User: How can an antibody grip a patch of strands and loops where acidic and basic side chains lie among small nonpolar surfaces? The target is a PaaI family thioesterase from Salibacter.

Target: MKQDHLKKLENLYYAAPINEALNPTISISEKRTTIEQFIGQSQCHAGNFAHGSVIFKLLDDAAYFAAATSQTEFFLVTASYDIKFKNPAPVGRYKAIGELIDSSGRMLTAESKVIDENEQVIAKGKGLFIPTKQPLSDLAGYSS

Starting antibody Fv: VH: EVQLVESGGGLVKPGGSLKLSCTASGFTFSKYAMSWVRQTPEKRLEWVAFIGKDGDNIYYPDTVKGRFTISRDNAENTLYLQMSSLKSEDTAIYYCARHHKFALDYWGLGTTLTVSS VL: DIQMTQSPSSLSASLGGRVTITCKASQDLPNFLAWYQHKPGKGPRLLIHYADNLEPGIPSRFSGSGSGRDYSFSISNLEPEDVATYYCLQSLLGRSFGAGTKLELK

Here is the predicted structure of the unmutated complex.
Amino acid sequence: MKQDHLKKLENLYYAAPINEALNPTISISEKRTTIEQFIGQSQCHAGNFAHGSVIFKLLDDAAYFAAATSQTEFFLVTASYDIKFKNPAPVGRYKAIGELIDSSGRMLTAESKVIDENEQVIAKGKGLFIPTKQPLSDLAGYSS
Amino acid sequence: EVQLVESGGGLVKPGGSLKLSCTASGFTFSKYAMSWVRQTPEKRLEWVAFIGKDGDNIYYPDTVKGRFTISRDNAENTLYLQMSSLKSEDTAIYYCARHHKFALDYWGLGTTLTVSS
Amino acid sequence: DIQMTQSPSSLSASLGGRVTITCKASQDLPNFLAWYQHKPGKGPRLLIHYADNLEPGIPSRFSGSGSGRDYSFSISNLEPEDVATYYCLQSLLGRSFGAGTKLELK
């Protein structure tokens, strides 16, 4: 049951249209998500570093899916996310790590960070996530 | 050429303390995260501490958390491991290692810690 | 905690032969796996990173493969210098090593 949920969440991530062109890899375990992605030149701003929105997507997805491990029934949405950008991100390979911090109330709190190949922190932050009324079972991508 | 040289190992009684050093040369030390890894008498490799390039982003496994402190001095190209409340299980060869390519690409020769009564 | 199960613990093979060592992870690694050679009196030597990328200067008779949870390391045309202990390392979350495989020649 629990492991089936985690695999279905990975499939849901891959089914999202926004991820199709990015070729990311996700690995989900209880309360934790890791995403790997190569950031190419087409994702850079005029200063030749990854656009802040690209870094935020990695942070949000990692925190979101870490929180989603604790929610087996309903689709979550991001209510807010507080970002701290630490270092610029040139073209290259990145790892995002998300961790569920608190699921005791209506809102779920998760943290995430993006790191480069040398383990340097690019950005980090904390997100708040809320369950919607939409059942996960209604989502075609939430399947084995 | 990349060189990592550990020092400070020795014989210590249980409950004692010891500080290890690792001097780096042949690369820009301040651009790389570093780790300490130990090899037990049973030939098992255990990752015991991680530190980011700026001295932040520090991680320890539960087996040493609260007893070991990793630190670095980028001006002196030196990595440290302060160990306290030592146990017989801490007996090992201690290596410093550099992070690159999501792996540990260069290691020192190691320094030996023996914890024995 | 990501646990790595490495097998076999030891093996003996003939010069010119071929050996395969495996590591199984407790969760998918998306290729965050490396292979190391360790000889007495020396530090471990990185052979392969990211599951199958051979390090510069490492002979092509060394290879890595696998995905997900299951990874393999092979040495073909065994030479006397290959006598060592070999380890896998996962680098997805924290760092965990396999228990090691001691390779000896007959």
């Amino acid at each position: 049951m629990k492991q089936d949920h985690l695999k279905k969440l990975e499939n849901l991530y891959y089914a999202a249209p926004i991820n199709e062109a990015l070729n990311p890899t996700i690995s989900i375990s209880e309360k934790r998500t890791t995403i790997e992605q190569f950031i190419g030149q087409s994702q850079c701003h005029a200063g030749n570093f990854a656009h802040g929105s690209v870094i935020f997507k990695l942070l949000d997805d990692a925190a979101y899916f870490a929180a989603a491990t604790s929610q087996t029934e309903f689709f979550l949405v991001t209510a807010s996310y507080d970002i701290k950008f630490k270092n610029p991100a040139p073209v290259g390979r990145y790892k995002a790590i998300g961790e569920l911090i608190d699921s005791s109330g209506r809102m779920l709190t998760a943290e995430s960070k993006v790191i480069d190949e040398n383990e340097q922190v690019i950005a980090k932050g904390k997100g708040l996530f809320i369950p919607t009324k939409q059942p996960l079972s209604d989502l075609a991508g939430y399947s084995s | 050429e990349v060189q990592l040289v550990e020092s400070g190992g020795g014989l210590v009684k249980p409950g004692g303390s010891l500080k290890l050093s690792c001097t780096a040369s042949g690369f820009t030390f301040s651009k790389y995260a570093m780790s300490w890894v130990r090899q037990t008498p049973e030939k098992r490799l255990e990752w015991v501490a991680f530190i980011g390039k700026d001295g932040d982003n520090i991680y320890y496994p539960d087996t040493v958390k609260g007893r070991f402190t990793i630190s670095r001095d980028n001006a002196e190209n030196t990595l440290y491991l302060q160990m306290s409340s030592l146990k017989s299980e801490d007996t090992a060869i201690y290596y410093c290692a550099r992070h690159h390519k999501f792996a540990l690409d260069y290691w020192g020769l190691g320094t030996t810690l023996t914890v024995s009564s | 905690d990501i646990q790595m199960t490495q097998s076999p613990s030891s093996l003996s093979a003939s010069l010119g032969g071929r050996v395969t060592i495996t590591c199984k992870a407790s969760q998918d690694l998306p290729n965050f796996l490396a292979w190391y050679q360790h000889k007495p009196g020396k530090g471990p030597r990185l052979l392969i990173h990211y599951a199958d990328n051979l390090e510069p200067g490492i002979p092509s008779r060394f290879s890595g493969s696998g995905s997900g949870r299951d990874y393999s390391f092979s040495i073909s045309n065994l030479e006397p210098e290959d006598v060592a202990t070999y380890y896998c390392l996962q680098s997805l979350l924290g760092r965990s090593f396999g228990a090691g495989t001691k390779l000896e020649l007959k």

Advisor: It must pair charges and fit shapes without burying unpartnered polar groups. All structures and outcomes here are computed, not measured. Numbering is sequential along each chain, and the template is the best design so far.

User: The first candidate changes heavy phenylalanine 50 to tryptophan, heavy phenylalanine 102 to methionine, light proline 30 to arginine and light leucine 92 to tyrosine. The originals touch target Glu119, Lys95, Thr25 and Thr34, respectively. Which binds more strongly, candidate or template?

Advisor: The template, by prediction. No reliable pose emerges to single out a cause.

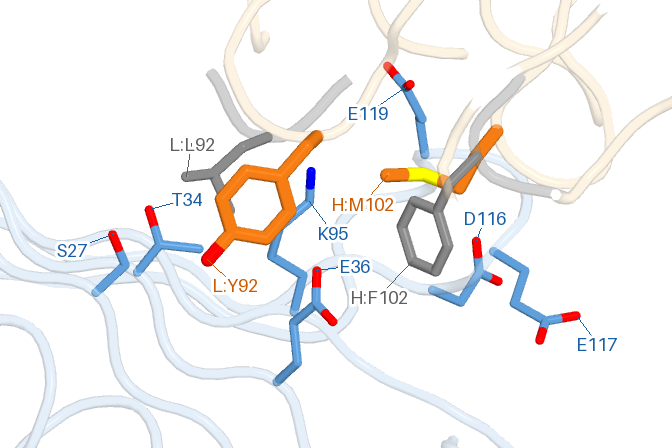
Heavy phenylalanine 102 to methionine and light leucine 92 to tyrosine, old side chains gray and new orange, with target Thr34 and Lys95 blue. Each close-up shows one of several predicted models, with close polar atoms joined by dashes; the description keeps to bonds found in a majority of the models.

User: Heavy Phe50 lies against target Glu119, and heavy Phe102 against Arg93, Lys95, Asp116 and Glu117. Is binding stronger or weaker with phenylalanine 50 to proline and phenylalanine 102 to tyrosine?

Advisor: Weaker, as modelled. Proline may distort its strand, or the added hydroxyl may fit poorly.

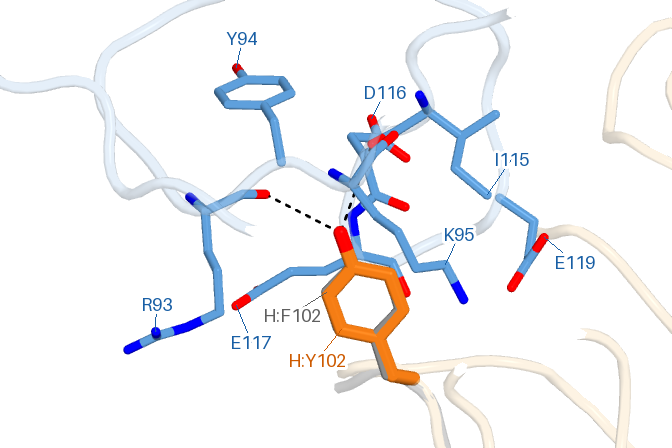
Heavy phenylalanine 102 to tyrosine, with target Arg93 and Lys95.

User: Does changing heavy phenylalanine 50 to methionine, heavy phenylalanine 102 to arginine, light phenylalanine 32 to tyrosine and light leucine 92 to tyrosine compromise binding? Light Phe32 covers target Glu36 and Lys95.

Advisor: Yes, predicted binding suffers. One possibility is repulsion between the arginine and target Arg93 and Lys95.

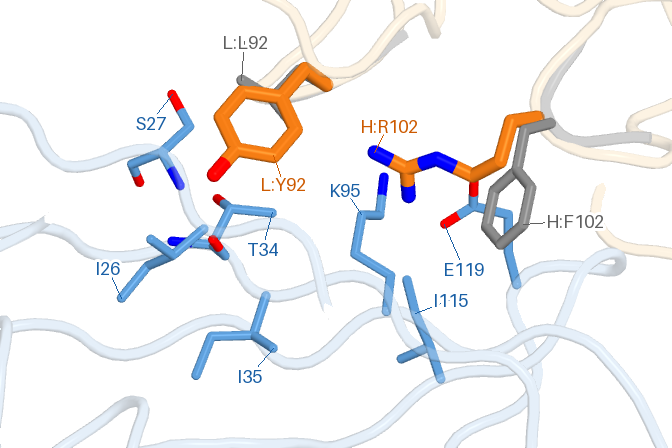
Heavy phenylalanine 102 to arginine and light leucine 92 to tyrosine, overlaid on the template's pose, with target Thr34 and Lys95.

User: What do heavy tyrosine 32 to phenylalanine and light aspartate 28 to asparagine, proline 30 to glycine and leucine 92 to isoleucine do? Heavy Tyr32 grazes target Asn118; light Asp28 sits near target Glu10.

Advisor: They weaken the modelled complex. Glycine might loosen the loop, outweighing any relief of repulsion.

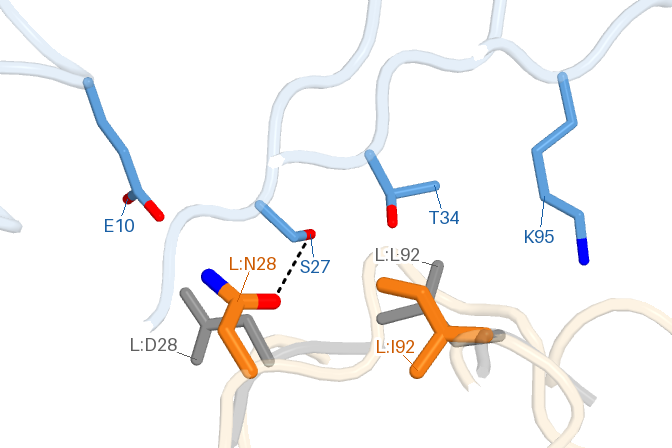
Light leucine 92 to isoleucine and aspartate 28 to asparagine, with target Glu10 and Thr34.

User: Light Tyr50 rests on target Arg93. What's the likely effect of tyrosine 50 to glutamate?

Advisor: A predicted loss. The ring's packing apparently matters more than an opposite charge.

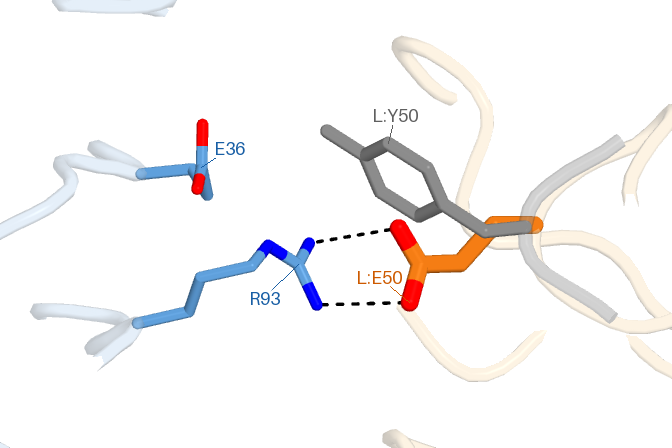
Light tyrosine 50 to glutamate, with target Glu36 and Arg93.

User: Would heavy lysine 31 to aspartate and lysine 53 to arginine, with light tyrosine 50 to glycine and leucine 93 to isoleucine, disrupt binding? Lys31 skims target Asn118, Lys53 hydrogen-bonds to target Gln120, and Leu93 meets target Arg32 and Ile97.

Advisor: Yes, computed binding falls. Losing the light Tyr50 ring again may contribute.

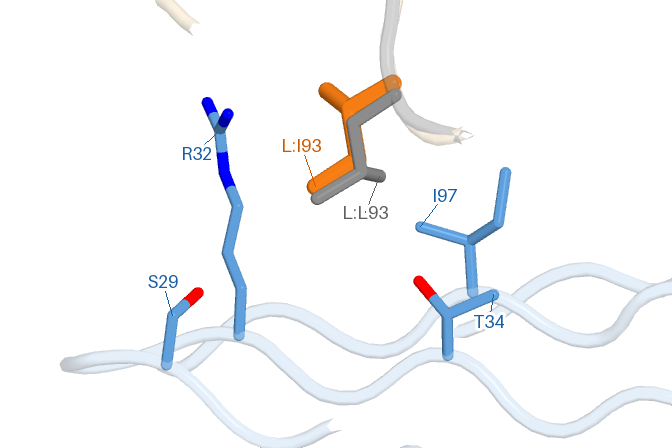
Light leucine 93 to isoleucine, with target Arg32 and Ile97.

User: Rank light serine 91 to threonine plus arginine 95 to lysine against the template. Ser91's backbone bonds to target Lys95; Arg95 pairs with target Glu119 but also approaches that lysine.

Advisor: The candidate is predicted stronger and becomes the template. Both bonds persist, the like-charge contact disappears, and heavy Phe102 gains target Tyr94. Reduced repulsion is plausible, though neither substitution is isolated.

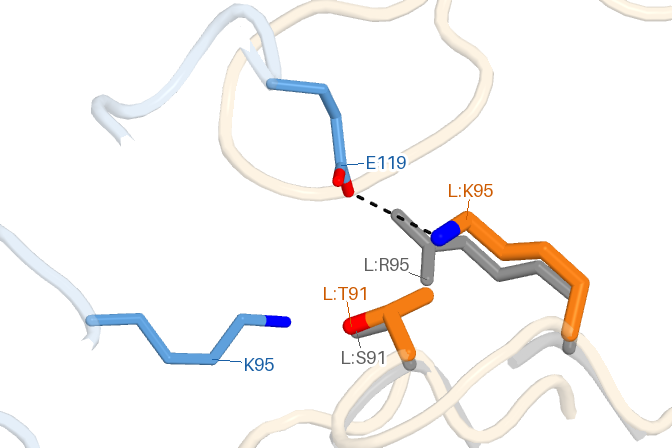
Light arginine 95 to lysine and serine 91 to threonine, with target Lys95 and Glu119.

User: Light Leu93 now touches target Ile97. Is leucine 93 to phenylalanine stronger or weaker?

Advisor: About on par in the prediction, so leucine stays. The ring meets target Arg32 instead, seemingly an even trade.

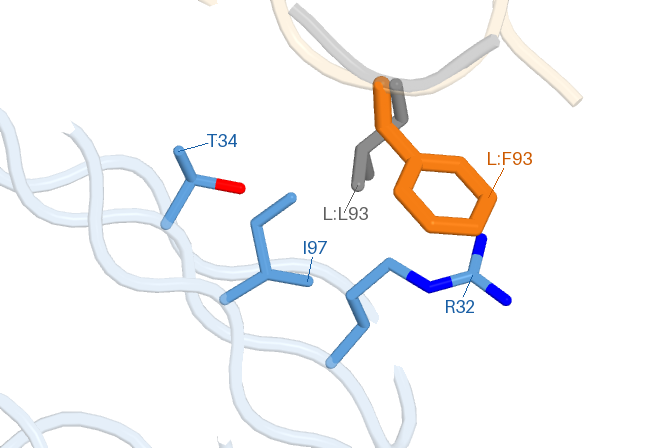
Light leucine 93 to phenylalanine, with target Arg32 and Ile97.

User: Tell me if heavy lysine 53 to threonine, histidine 99 to tyrosine and phenylalanine 102 to tyrosine, with light threonine 91 to glutamine, compromise binding. The originals contact target Gln120, Glu119, Glu117 and Lys95, respectively.

Advisor: Yes, predicted binding drops sharply. Three larger side chains may crowd the interface's centre.

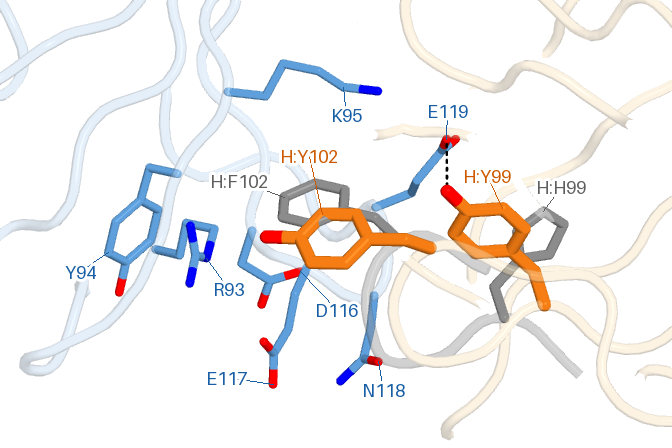
Heavy phenylalanine 102 to tyrosine and histidine 99 to tyrosine, with target Glu117 and Glu119.

User: Heavy Tyr59 hydrogen-bonds to target Lys113, and light Phe32 covers target Glu36 and Lys95. What do tyrosine 59 to phenylalanine and phenylalanine 32 to proline do?

Advisor: They greatly weaken the modelled complex. A bonding hydroxyl and a packing ring both vanish, and either could matter.

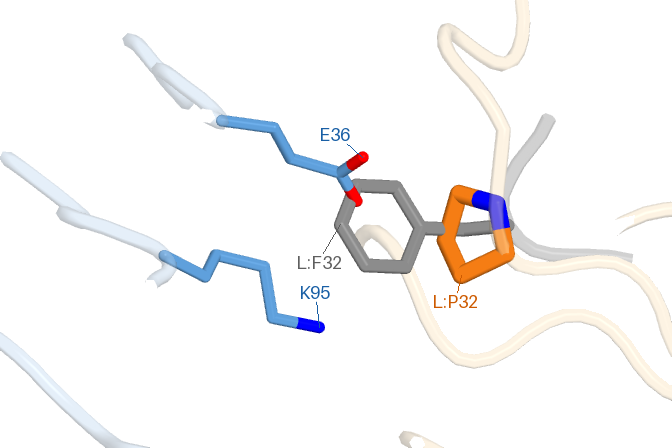
Light phenylalanine 32 to proline, with target Glu36 and Lys95.

User: What's likely with heavy asparagine 57 to glutamate and light leucine 92 to tryptophan? Asn57 brushes target Val121; Leu92 sits on target Thr34.

Advisor: A large predicted gain, making this the template. Glu57 forms salt bridges with target Lys86 and Lys124, and heavy Asp56 also engages Lys86. Trp92 spreads across target Ser27, Thr34, Ile35, Glu36 and Lys95. Charge pairing, broader packing or both could be responsible.

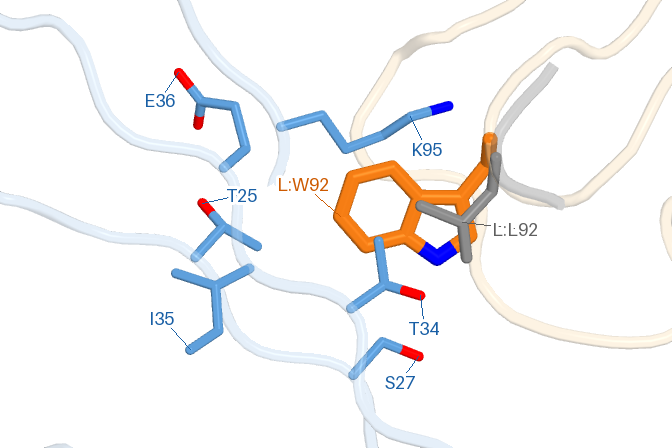
Light leucine 92 to tryptophan, with target Ser27, Thr34 and Glu36.

User: Light Pro30 touches target Thr25. Would proline 30 to leucine disrupt binding?

Advisor: Yes, severely, by prediction. Leucine reaches only Thr25, while light Trp92 loses target Ile35. The two bulky residues may compete for space.

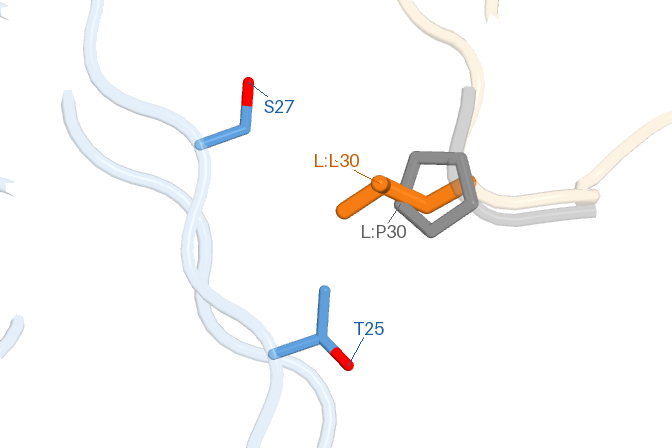
Light proline 30 to leucine, with target Thr25 and Ser27.

User: Rank heavy alanine 33 to tyrosine plus lysine 53 to glutamine against the template. Ala33 grazes target Asn118 and Gln120; Lys53 bonds to target Asn87 and Gln120.

Advisor: The template is expected to bind far more strongly. Tyrosine may not fit, but no dependable pose confirms that.

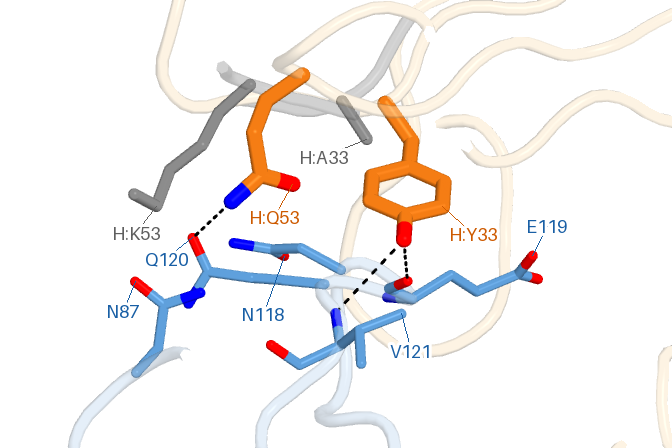
Heavy alanine 33 to tyrosine and lysine 53 to glutamine, with target Asn118 and Gln120.

User: Is the candidate with heavy histidine 99 to valine and light asparagine 31 to lysine, tryptophan 92 to leucine and glycine 94 to glutamate stronger or weaker? His99 touches target Asn118 and Glu119, Trp92 has its broad footprint, and the others lack steady contacts.

Advisor: Stronger, as computed, and all four carry forward. Glu94 forms a salt bridge with target Arg32, a plausible contributor. Val99 keeps histidine's partners, Lys31 finds none, and Leu92's packing shrinks to target Thr34.

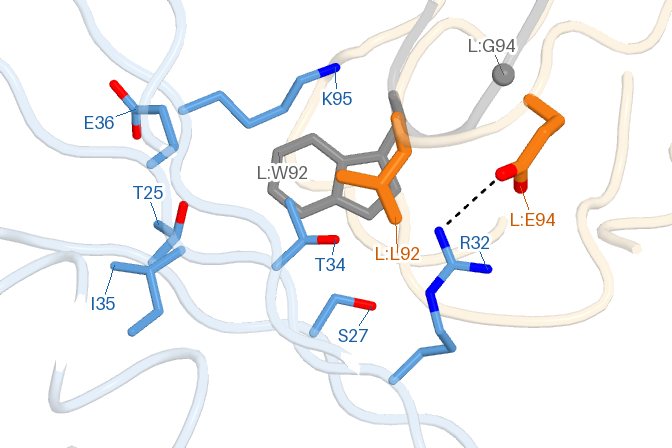
Light tryptophan 92 to leucine and glycine 94 to glutamate, with target Arg32 and Thr34.

User: Light Pro30 now touches target Thr25 and Ser27. Does proline 30 to leucine compromise binding in this template?

Advisor: No, it greatly strengthens predicted binding and is kept. Leu30 additionally reaches target Ile26, Thr34, Ile35 and Glu36, largely ground that light Trp92 covers when present. Freed space probably explains the reversal, although three other residues also differ.

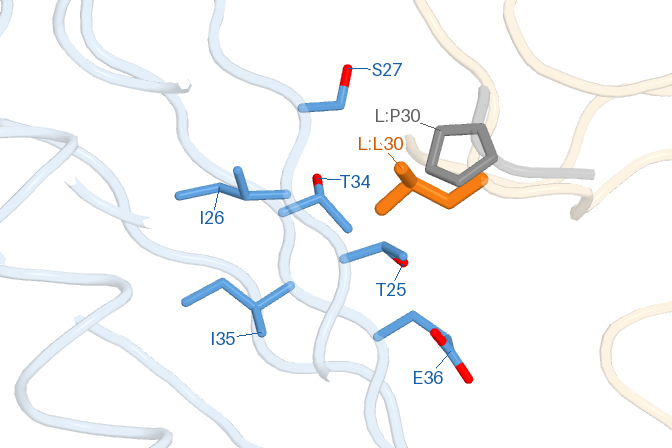
Light proline 30 to leucine, with target Ile26, Thr34 and Ile35.

User: What do heavy lysine 101 to glutamate and light threonine 91 to tyrosine do? The originals bond through their backbones to target Glu117 and Lys95, respectively.

Advisor: They greatly weaken the computed complex. Glutamate may repel target Glu117, or tyrosine may be too large.

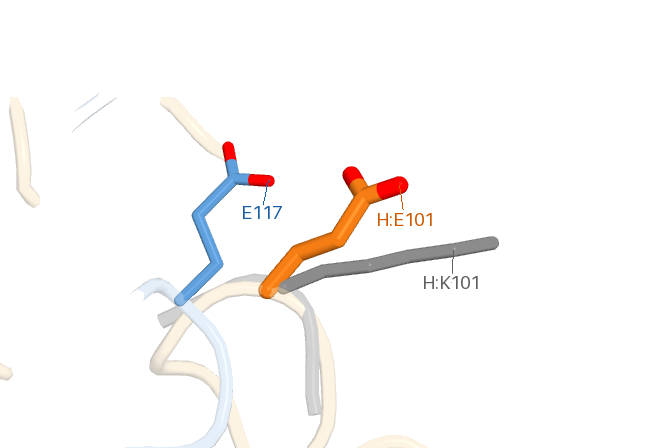
Heavy lysine 101 to glutamate, with target Glu117.

User: Which design is best overall, and what does this target want?

Advisor: The current template, predicted to bind far better than the start: VH: EVQLVESGGGLVKPGGSLKLSCTASGFTFSKYAMSWVRQTPEKRLEWVAFIGKDGDEIYYPDTVKGRFTISRDNAENTLYLQMSSLKSEDTAIYYCARVHKFALDYWGLGTTLTVSS VL: DIQMTQSPSSLSASLGGRVTITCKASQDLLKFLAWYQHKPGKGPRLLIHYADNLEPGIPSRFSGSGSGRDYSFSISNLEPEDVATYYCLQTLLEKSFGAGTKLELK

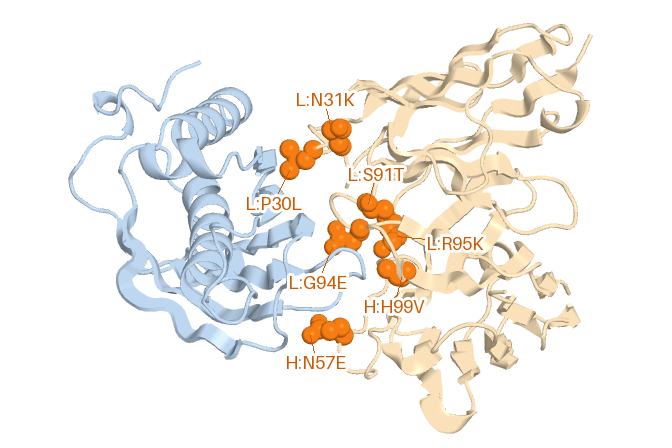
The final complex, target pale blue and binder pale orange, with side chains changed from the start as orange spheres.

The predictions favor an aromatic centre: heavy Phe102, light Phe32 and light Tyr50 over target Arg93 and Lys95, whose long side chains offer packing surfaces, and heavy Phe50 against target Glu119. Backbone hydrogen bonds tie heavy Lys101 and Phe102 to target Glu117, and light Thr91 and Leu92 to target Lys95.

Around that centre they favor complementary charges, though none is tested alone: heavy Asp56 and Glu57 facing target Lys86 and Lys124, and light Glu94 and Lys95 facing target Arg32 and Glu119. The strands around target Thr34 suit leucine at light 30, with leucine beside it at light 92.

They argue against pairing light Leu30 with Trp92 and against removing the light Tyr50 ring. Less certainly, because those substitutions come in groups, they also disfavor replacing heavy Phe102 or putting a bulky residue at light 91.